# Fitting a helical minibinder to a universal stress protein

The target, a universal stress protein from an unclassified Marinomonas: MLPQVKTILFACDLEDKTQESLSLVMSIAASQKAKIIFMHAIEPMNHQAQSMINNYLPIEELQSLRREALNSVKDAMETQITIFYENHANDNELPEKPEYLIIQEDASSAIKHAVEDHKVDLVVMNSRTHSKIGQMIIGSTANKVIHQSQVPVMVIPLR

The starting binder, 91 residues long: SDVLAGVAGLSDDELAARAEALRRSLVEAIKRIRKFFLKKLKRIKAHPEEASEEEKERAARTEKLYKKLLRDVPQYAADQLEEMRRVRDRQ

Predicted structure:
């Protein structure tokens, strides 16, 4: 019996071309009858930046801005999912609606924890290309994930 | 992450390079959180009838604050460079 992918983690930066990557993930999930976890990592602010900002803002205003950032990410993710299902309203055998996951960690750490916590079988992620050099270079986040992953990783290049 | 750690034996040029790296990191961090605020500001301007006067006032204060943060980053980095020198010289 061939192995089956049951849980796909789609780690997305929510940049342009998200729909193309999302459509590929949806296609794989449909063919495998897999669950999708649609994830975005919000990288935490470094200590020096946090210290400087804390001297200017009451913590309550910082918390409000963090809530607004989280809601903006959630809205962007929900918009992408809505657009996908609207564009494919007449298609058969679409996958189940993805579960959302927003994590406030650096992206490689967030992916590692999500894989462990959700028993992920396949990681799908984007990687930026260097347009000025004309060469495709795997971004640092994708490189870290590939070296650390205990599950298969599919990297979708962004051109 | 702690810019004051491990300064013993560093030259003035190495401390200056660390301070410049800090300055760039601060600008990038502030711009990252400001990106989400600018999206909110764009929505408020597009649909002003949906925002309360309190929300509009908060947005104006927040914009002034980001400008002040970005304006003050060079002096903050300079202050950290001087503190690095003091910590180094005590070691």
């Amino acid at each position: 019996m061939l192995p089956q992918v049951k849980t796909i983690l789609f780690a997305c930066d929510l940049e342009d071309k998200t729909q193309e990557s999302l459509s590929l993930v949806m296609s794989i999930a449909a063919s495998q009858k897999a669950k999708i976890i649609f994830m975005h990592a919000i990288e935490p602010m470094n200590h020096q930046a946090q210290s400087m900002i804390n001297n200017y803002l009451p913590i309550e205003e910082l918390q409000s801005l963090r809530r607004e950032a989280l809601n903006s990410v959630k809205d962007a993710m929900e918009t992408q999912i809505t657009i996908f299902y609207e564009n494919h309203a007449n298609d058969n055998e679409l996958p189940e609606k993805p579960e959302y996951l927003i994590i406030q960690e650096d992206a490689s750490s967030a992916i590692k924890h999500a894989v462990e916590d959700h028993k992920v079988d396949l990681v799908v992620m984007n990687s930026r290309t260097h347009s000025k050099i004309g060469q495709m270079i795997i971004g640092s986040t994708a490189n870290k994930v590939i070296h650390q992953s205990q599950v298969p990783v599919m990297v979708i290049p962004l051109r | 992450s702690d810019v004051l750690a491990g300064v013993a034996g560093l030259s003035d040029d190495e401390l200056a390079a660390r301070a410049e790296a800090l300055r760039r990191s601060l600008v990038e961090a502030i711009k990252r959180i400001r990106k989400f605020f600018l999206k909110k500001l764009k929505r408020i301007k597009a649909h002003p009838e949906e925002a309360s006067e309190e929300e509009k006032e908060r947005a104006a204060r927040t914009e002034k604050l980001y400008k002040k943060l970005l304006r003050d980053v060079p002096q903050y980095a300079a202050d950290q460079l001087e503190e690095m020198r003091r910590v180094r010289d005590r070691q």

The site includes a target loop around Glu43 and Met45, a helix bearing Gln48, Met52, Ile53 and Tyr56, and a helical stretch from Glu61 to Ala76, with Leu14, Glu15 and His40 nearby. The binder meets it mainly with two helices.

All structures here are computed, and every effect on binding comes from a calculated assessment of the interface, not from an experiment. Each mutant is made from, and compared with, the best design so far, called the working design.

## The contact faces of the two helices

Binder Leu26 touches target Gln48, Ala49 and Met52, binder Ile33 meets target Met45 and Ile53, and binder Leu65 rests on target Leu57. What happens with L26K, I33L and L65T?

Result: The mutant ranks far worse and cannot be placed reliably. Putting a charge among largely nonpolar neighbours may be costly, but the three mutations are not separated.

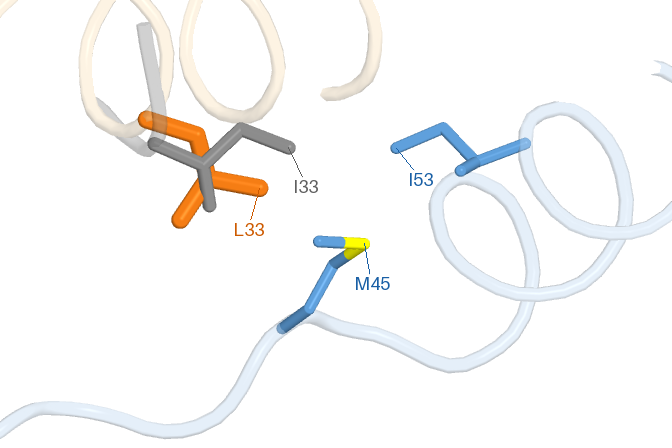
I33L overlaid on the earlier pose, with the old side chain gray, the new one orange, and target Met45 and Ile53 blue. The close-ups each come from a single predicted structure, whose polar contacts are dashed; a bond that most other predictions lack is treated as absent in the text.

Binder Lys35 and Lys40 form salt bridges with target Glu15 and Glu68, while binder Tyr76 lies against target Met52. How do K35M, K40L and Y76F fare?

Result: They come out far behind in the prediction, with the binding geometry uncertain. Methionine and leucine cannot form salt bridges, which plausibly contributes.

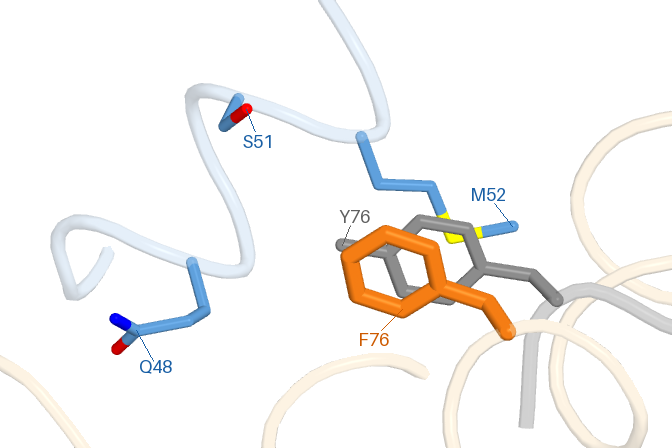
Y76F beside target Gln48, Ser51 and Met52.

Binder Leu69 contacts target Met52, Ile53 and Tyr56. What if L69W is combined with L26M, near target Ala49, and K35R, at the bridge to target Glu15?

Result: The predicted effect is negative, and no dependable pose emerges. Tryptophan may be too bulky here, though either companion could be responsible.

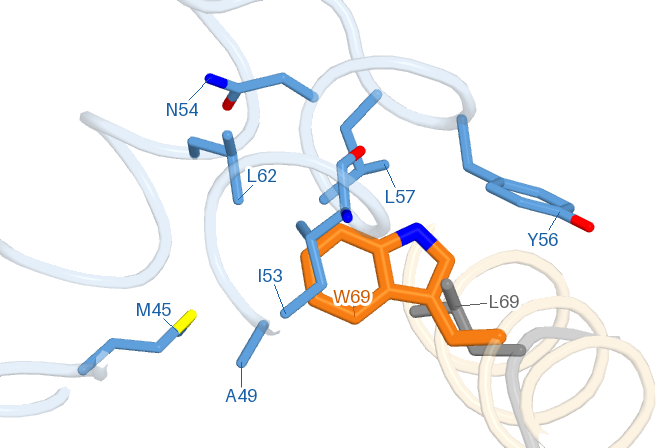
L69W superimposed on the earlier pose, among target residues including Ile53, Tyr56 and Leu57.

What about L65V, L69G and Y76F, at binder positions that together cover target Met52, Ile53, Tyr56 and Leu57?

Result: This combination ranks far worse, and its placement is unresolved. Glycine removes a side chain and tends to destabilize helices, making it a reasonable suspect.

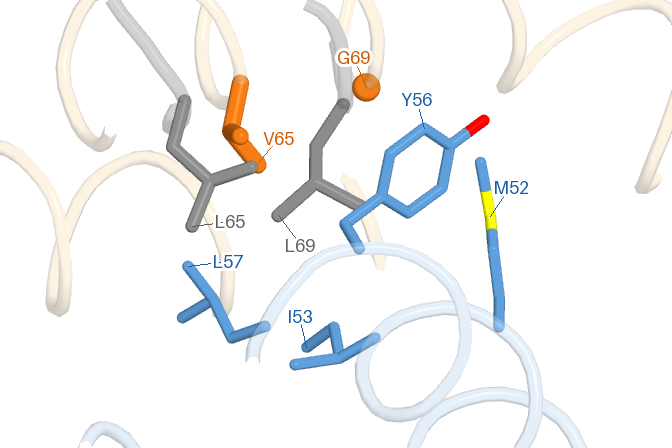
L65V and L69G facing target Met52, Ile53, Tyr56 and Leu57.

Binder Ile30 touches target Ile53, and binder Val73 and Tyr76 share target Met52. What follows from I30S, V73E and Y76K?

Result: The predicted effect is strongly negative, with no convincing arrangement of the complex. Polar and charged groups probably make poor partners for this greasy patch.

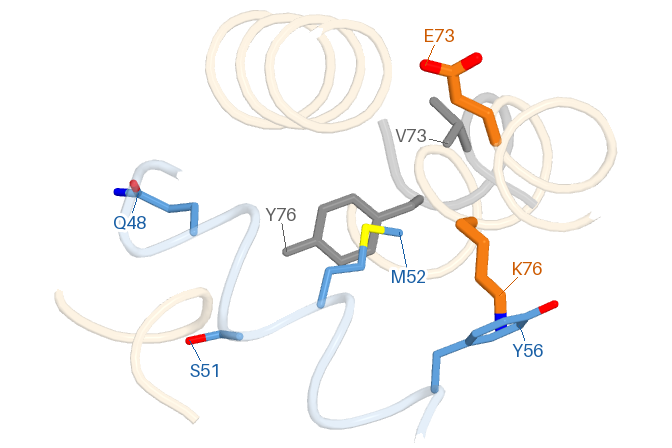
Y76K and V73E near target Gln48, Ser51, Met52 and Tyr56.

What does V73F do alone, enlarging one of the side chains on target Met52?

Result: The ranking is about the same. The ring keeps that contact, while binder Ile30 loses target Ile53. The extra bulk seems tolerated, but is not adopted.

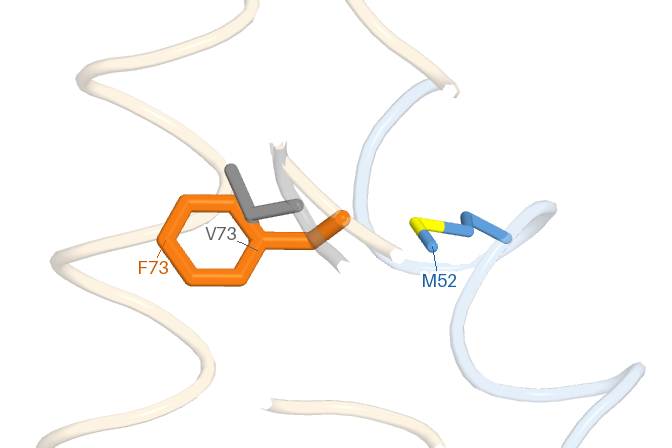
V73F against target Met52.

Binder Phe36 sits on target Ala69, Ser72 and Val73, and binder Lys68 and Leu69 both reach target Tyr56. Where do F36L, K68M and L69V leave the design?

Result: It falls behind in the prediction and lacks a trustworthy pose. Shrinking two hydrophobic side chains may loosen the fit of both helices.

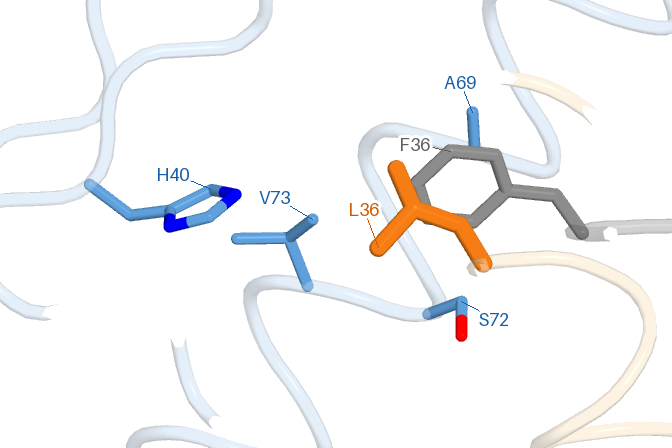
F36L with target His40, Ala69, Ser72 and Val73.

And L69I, which only rearranges the branching of the side chain on target Met52, Ile53 and Tyr56?

Result: It comes out roughly level, so the starting sequence remains the working design. Isoleucine keeps only target Ile53, but the pose shifts and binder Phe36 reaches target Leu14 and His40. Gains and losses may cancel.

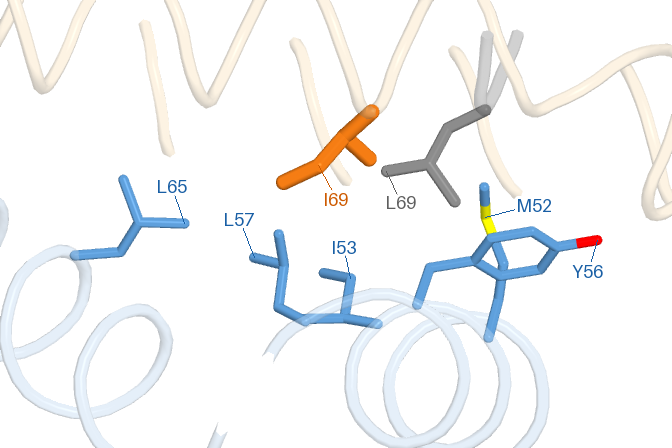
L69I amid target Met52, Ile53, Tyr56, Leu57 and Leu65.

## Around target Tyr56 and Gln48

Binder Asp72 lies against target Tyr56 and hydrogen-bonds to it. What does D72L do?

Result: The mutant ranks far better and becomes the working design. Leucine gives up the hydrogen bond but stays against the ring, probably a better match than a carboxylate, which is costly to shield from water. The pose also shifts, with binder Phe36 trading target Ala69 for Leu14, His40 and Ala76, so the benefit may not all be local.

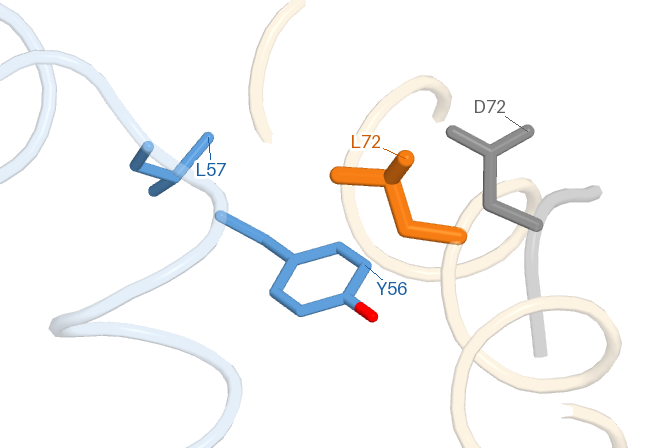
D72L by target Tyr56 and Leu57, with the old binder laid onto the new pose.

Binder Val3, in the N-terminal loop, now touches target Gln48. How does V3M compare?

Result: The prediction is essentially unchanged, and valine stays. Methionine makes the same contact, so its length apparently adds little.

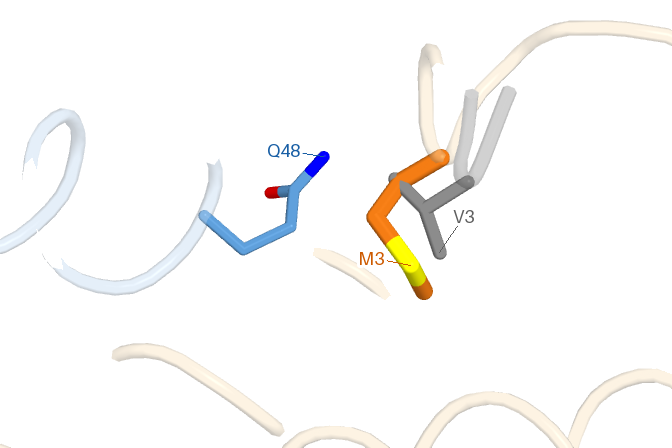
V3M next to target Gln48.

Binder Phe37 leans on target Glu68, binder Arg43 pairs with target Asp75, and binder Leu72 covers target Tyr56. What comes of F37I, R43K and L72K?

Result: The mutant lands far behind in the prediction. Binder Ile37 only grazes the target and Lys43 has no stable partner, although Lys72 still meets target Tyr56. A penalty for charge at binder position 72 would agree with D72L, but the other losses could matter as much.

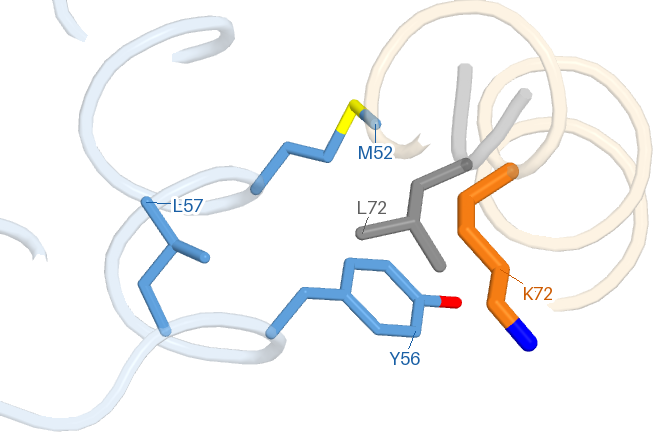
L72K with target Met52, Tyr56 and Leu57.

## The first helix and its neighbours

Binder Arg32 brushes the target's Glu43 loop, binder Ile33 contacts target Met45, and binder Lys39 hydrogen-bonds to the backbone of target Leu14. What should we expect from R32P, I33W and K39R?

Result: Together they rank worse. The tryptophan adds target Ile42 and Ala69, and the new arginine bonds to target Ser72, but binder Phe36 leaves target Leu14 and His40. Proline makes no lasting contact and may distort the helix.

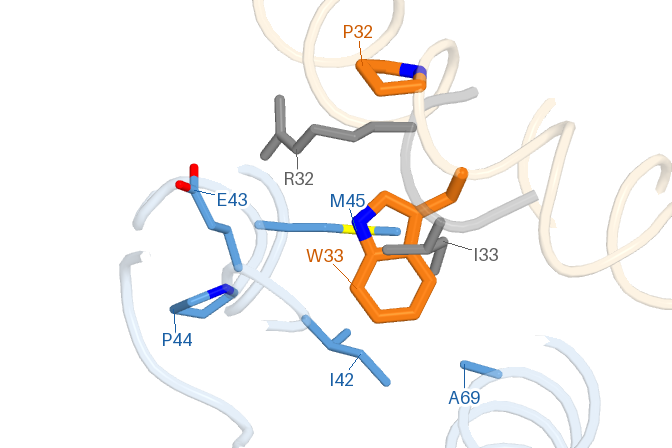
I33W and R32P near target Ile42, Glu43, Pro44, Met45 and Ala69.

Binder Leu26 touches target Gln48 and Ala49, binder Phe36 nestles among target Leu14, His40, Ser72, Val73 and Ala76, and binder Lys40 bridges to target Glu68. How do L26N, F36V and K40R rank?

Result: They rank far worse, despite new hydrogen bonds to target Asn46 and Ser64. The valine sits on target Glu68 and Ala69, and vacating the ring's pocket is a likely part of the cost.

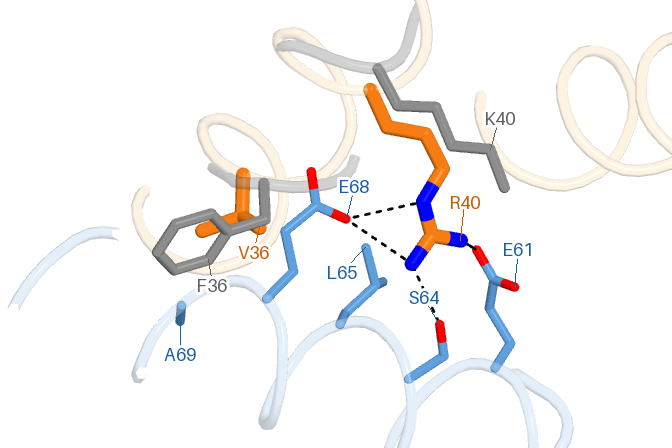
F36V and K40R near target Ser64, Leu65, Glu68 and Ala69, with the old binder overlaid on the new pose.

Consider binder Phe37 on target Glu68, binder Lys39 at target Leu14, and binder Leu69 on target Met52, Ile53 and Leu57. What is the effect of F37Y, K39R and L69F?

Result: The predicted effect is strongly negative. All three side chains grow, so crowding is possible, but the pose is too uncertain for contacts to explain it.

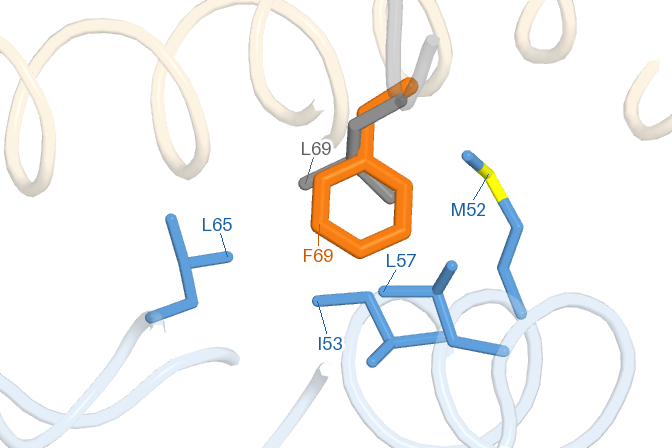
L69F among target Met52, Ile53, Leu57 and Leu65.

What if F36H alone changes the ring in the pocket lined by target Leu14, His40, Val73 and Ala76?

Result: It ranks worse. Histidine hydrogen-bonds to target His40 and keeps much of the packing, but loses target Ala76. The pocket appears to prefer the larger, nonpolar ring.

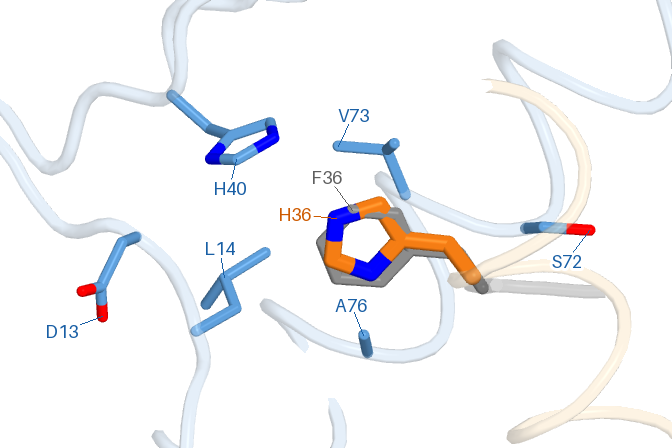
F36H surrounded by target Leu14, His40, Ser72, Val73 and Ala76.

Return to binder Leu26, on target Gln48 and Ala49. How does L26Y do?

Result: Tyrosine comes out behind in the prediction. It keeps both partners, while binder Leu22 loses target Gln48 and binder Lys40 replaces Arg43 at target Asp75. These contacts offer no clear explanation.

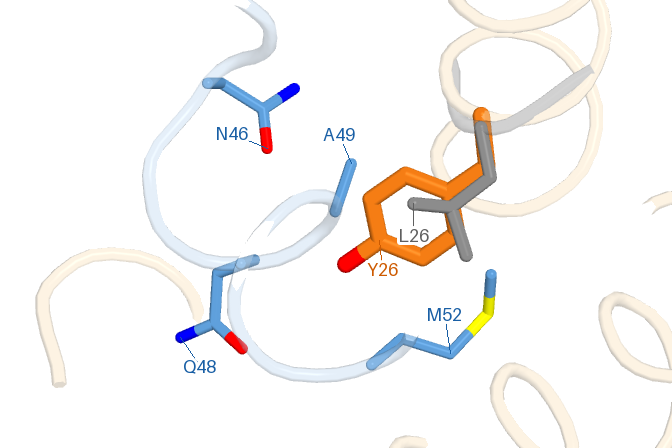
L26Y beside target Asn46, Gln48, Ala49 and Met52.

And L26E, which puts an acid in place of that same leucine?

Result: The predicted effect is negative. Glutamate hydrogen-bonds to the backbone of target Asn46 but gives up leucine's packing, suggesting that one polar bond does not repay the lost nonpolar fit.

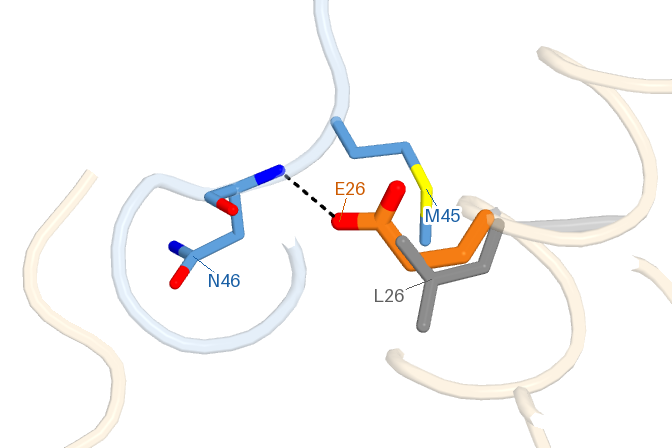
L26E by target Met45 and Asn46, with the old binder superimposed on the new pose.

## The rim of the interface

Binder Arg34, Lys67 and Gln80 have no consistent contact with the target. What happens with R34N, K67L and Q80M?

Result: The mutant ranks better and becomes the working design. The asparagine just brushes target Leu65 and Ala69, the methionine skims target Met52, and the leucine finds no steady partner. Binder Arg32 gains a salt bridge to target Glu43 and binder Lys40 a hydrogen bond to target Ser72, while some contacts with target Asn46 and Gln48 disappear. The benefit may be indirect, and no single mutation can be credited.

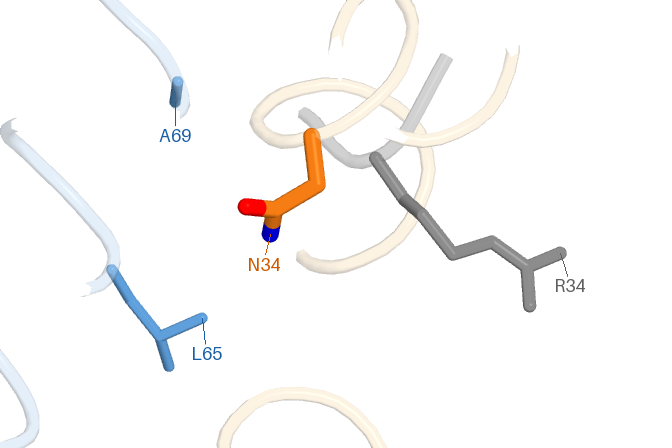
R34N near target Leu65 and Ala69.

## The whole interface

The best design carries R34N, K67L, D72L and Q80M. It ranks far better than the start, and its interface is predicted with confidence.

Its sequence: SDVLAGVAGLSDDELAARAEALRRSLVEAIKRINKFFLKKLKRIKAHPEEASEEEKERAARTEKLYLKLLRLVPQYAADMLEEMRRVRDRQ

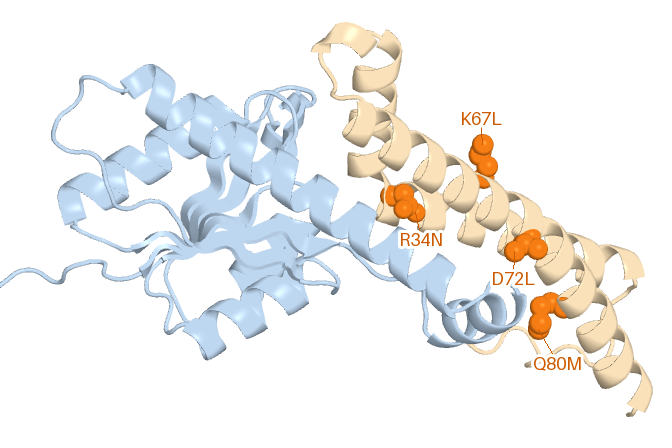
The final complex, with the target pale blue, the binder pale orange and the side chains that differ from the start as orange spheres.

So what does this target want? The predictions most clearly favor a nonpolar leucine at binder position 72, against target Tyr56 and Leu57. Single mutations also favor phenylalanine at binder position 36, in the pocket by target Leu14 and His40, and leucine at binder position 26, beside target Ala49. Binder position 69 accepts leucine or isoleucine, and position 73 valine or phenylalanine, at least in the starting design.

Less directly, the models support hydrophobic side chains at binder positions 33 and 65, aromatic ones at 37 and 76, and a basic border of binder Arg32, Lys35, Lys39 and Lys40 facing target Glu43, Glu15, Glu68 and Asp75. The rim mutations are supported only as a set.

The predictions argue against charges on the patch around target Met52 and Tyr56, and against trading nonpolar packing for a hydrogen bond. On the weaker evidence of combined mutations, they also discourage glycine or proline in the contact helices and large rings at binder position 69.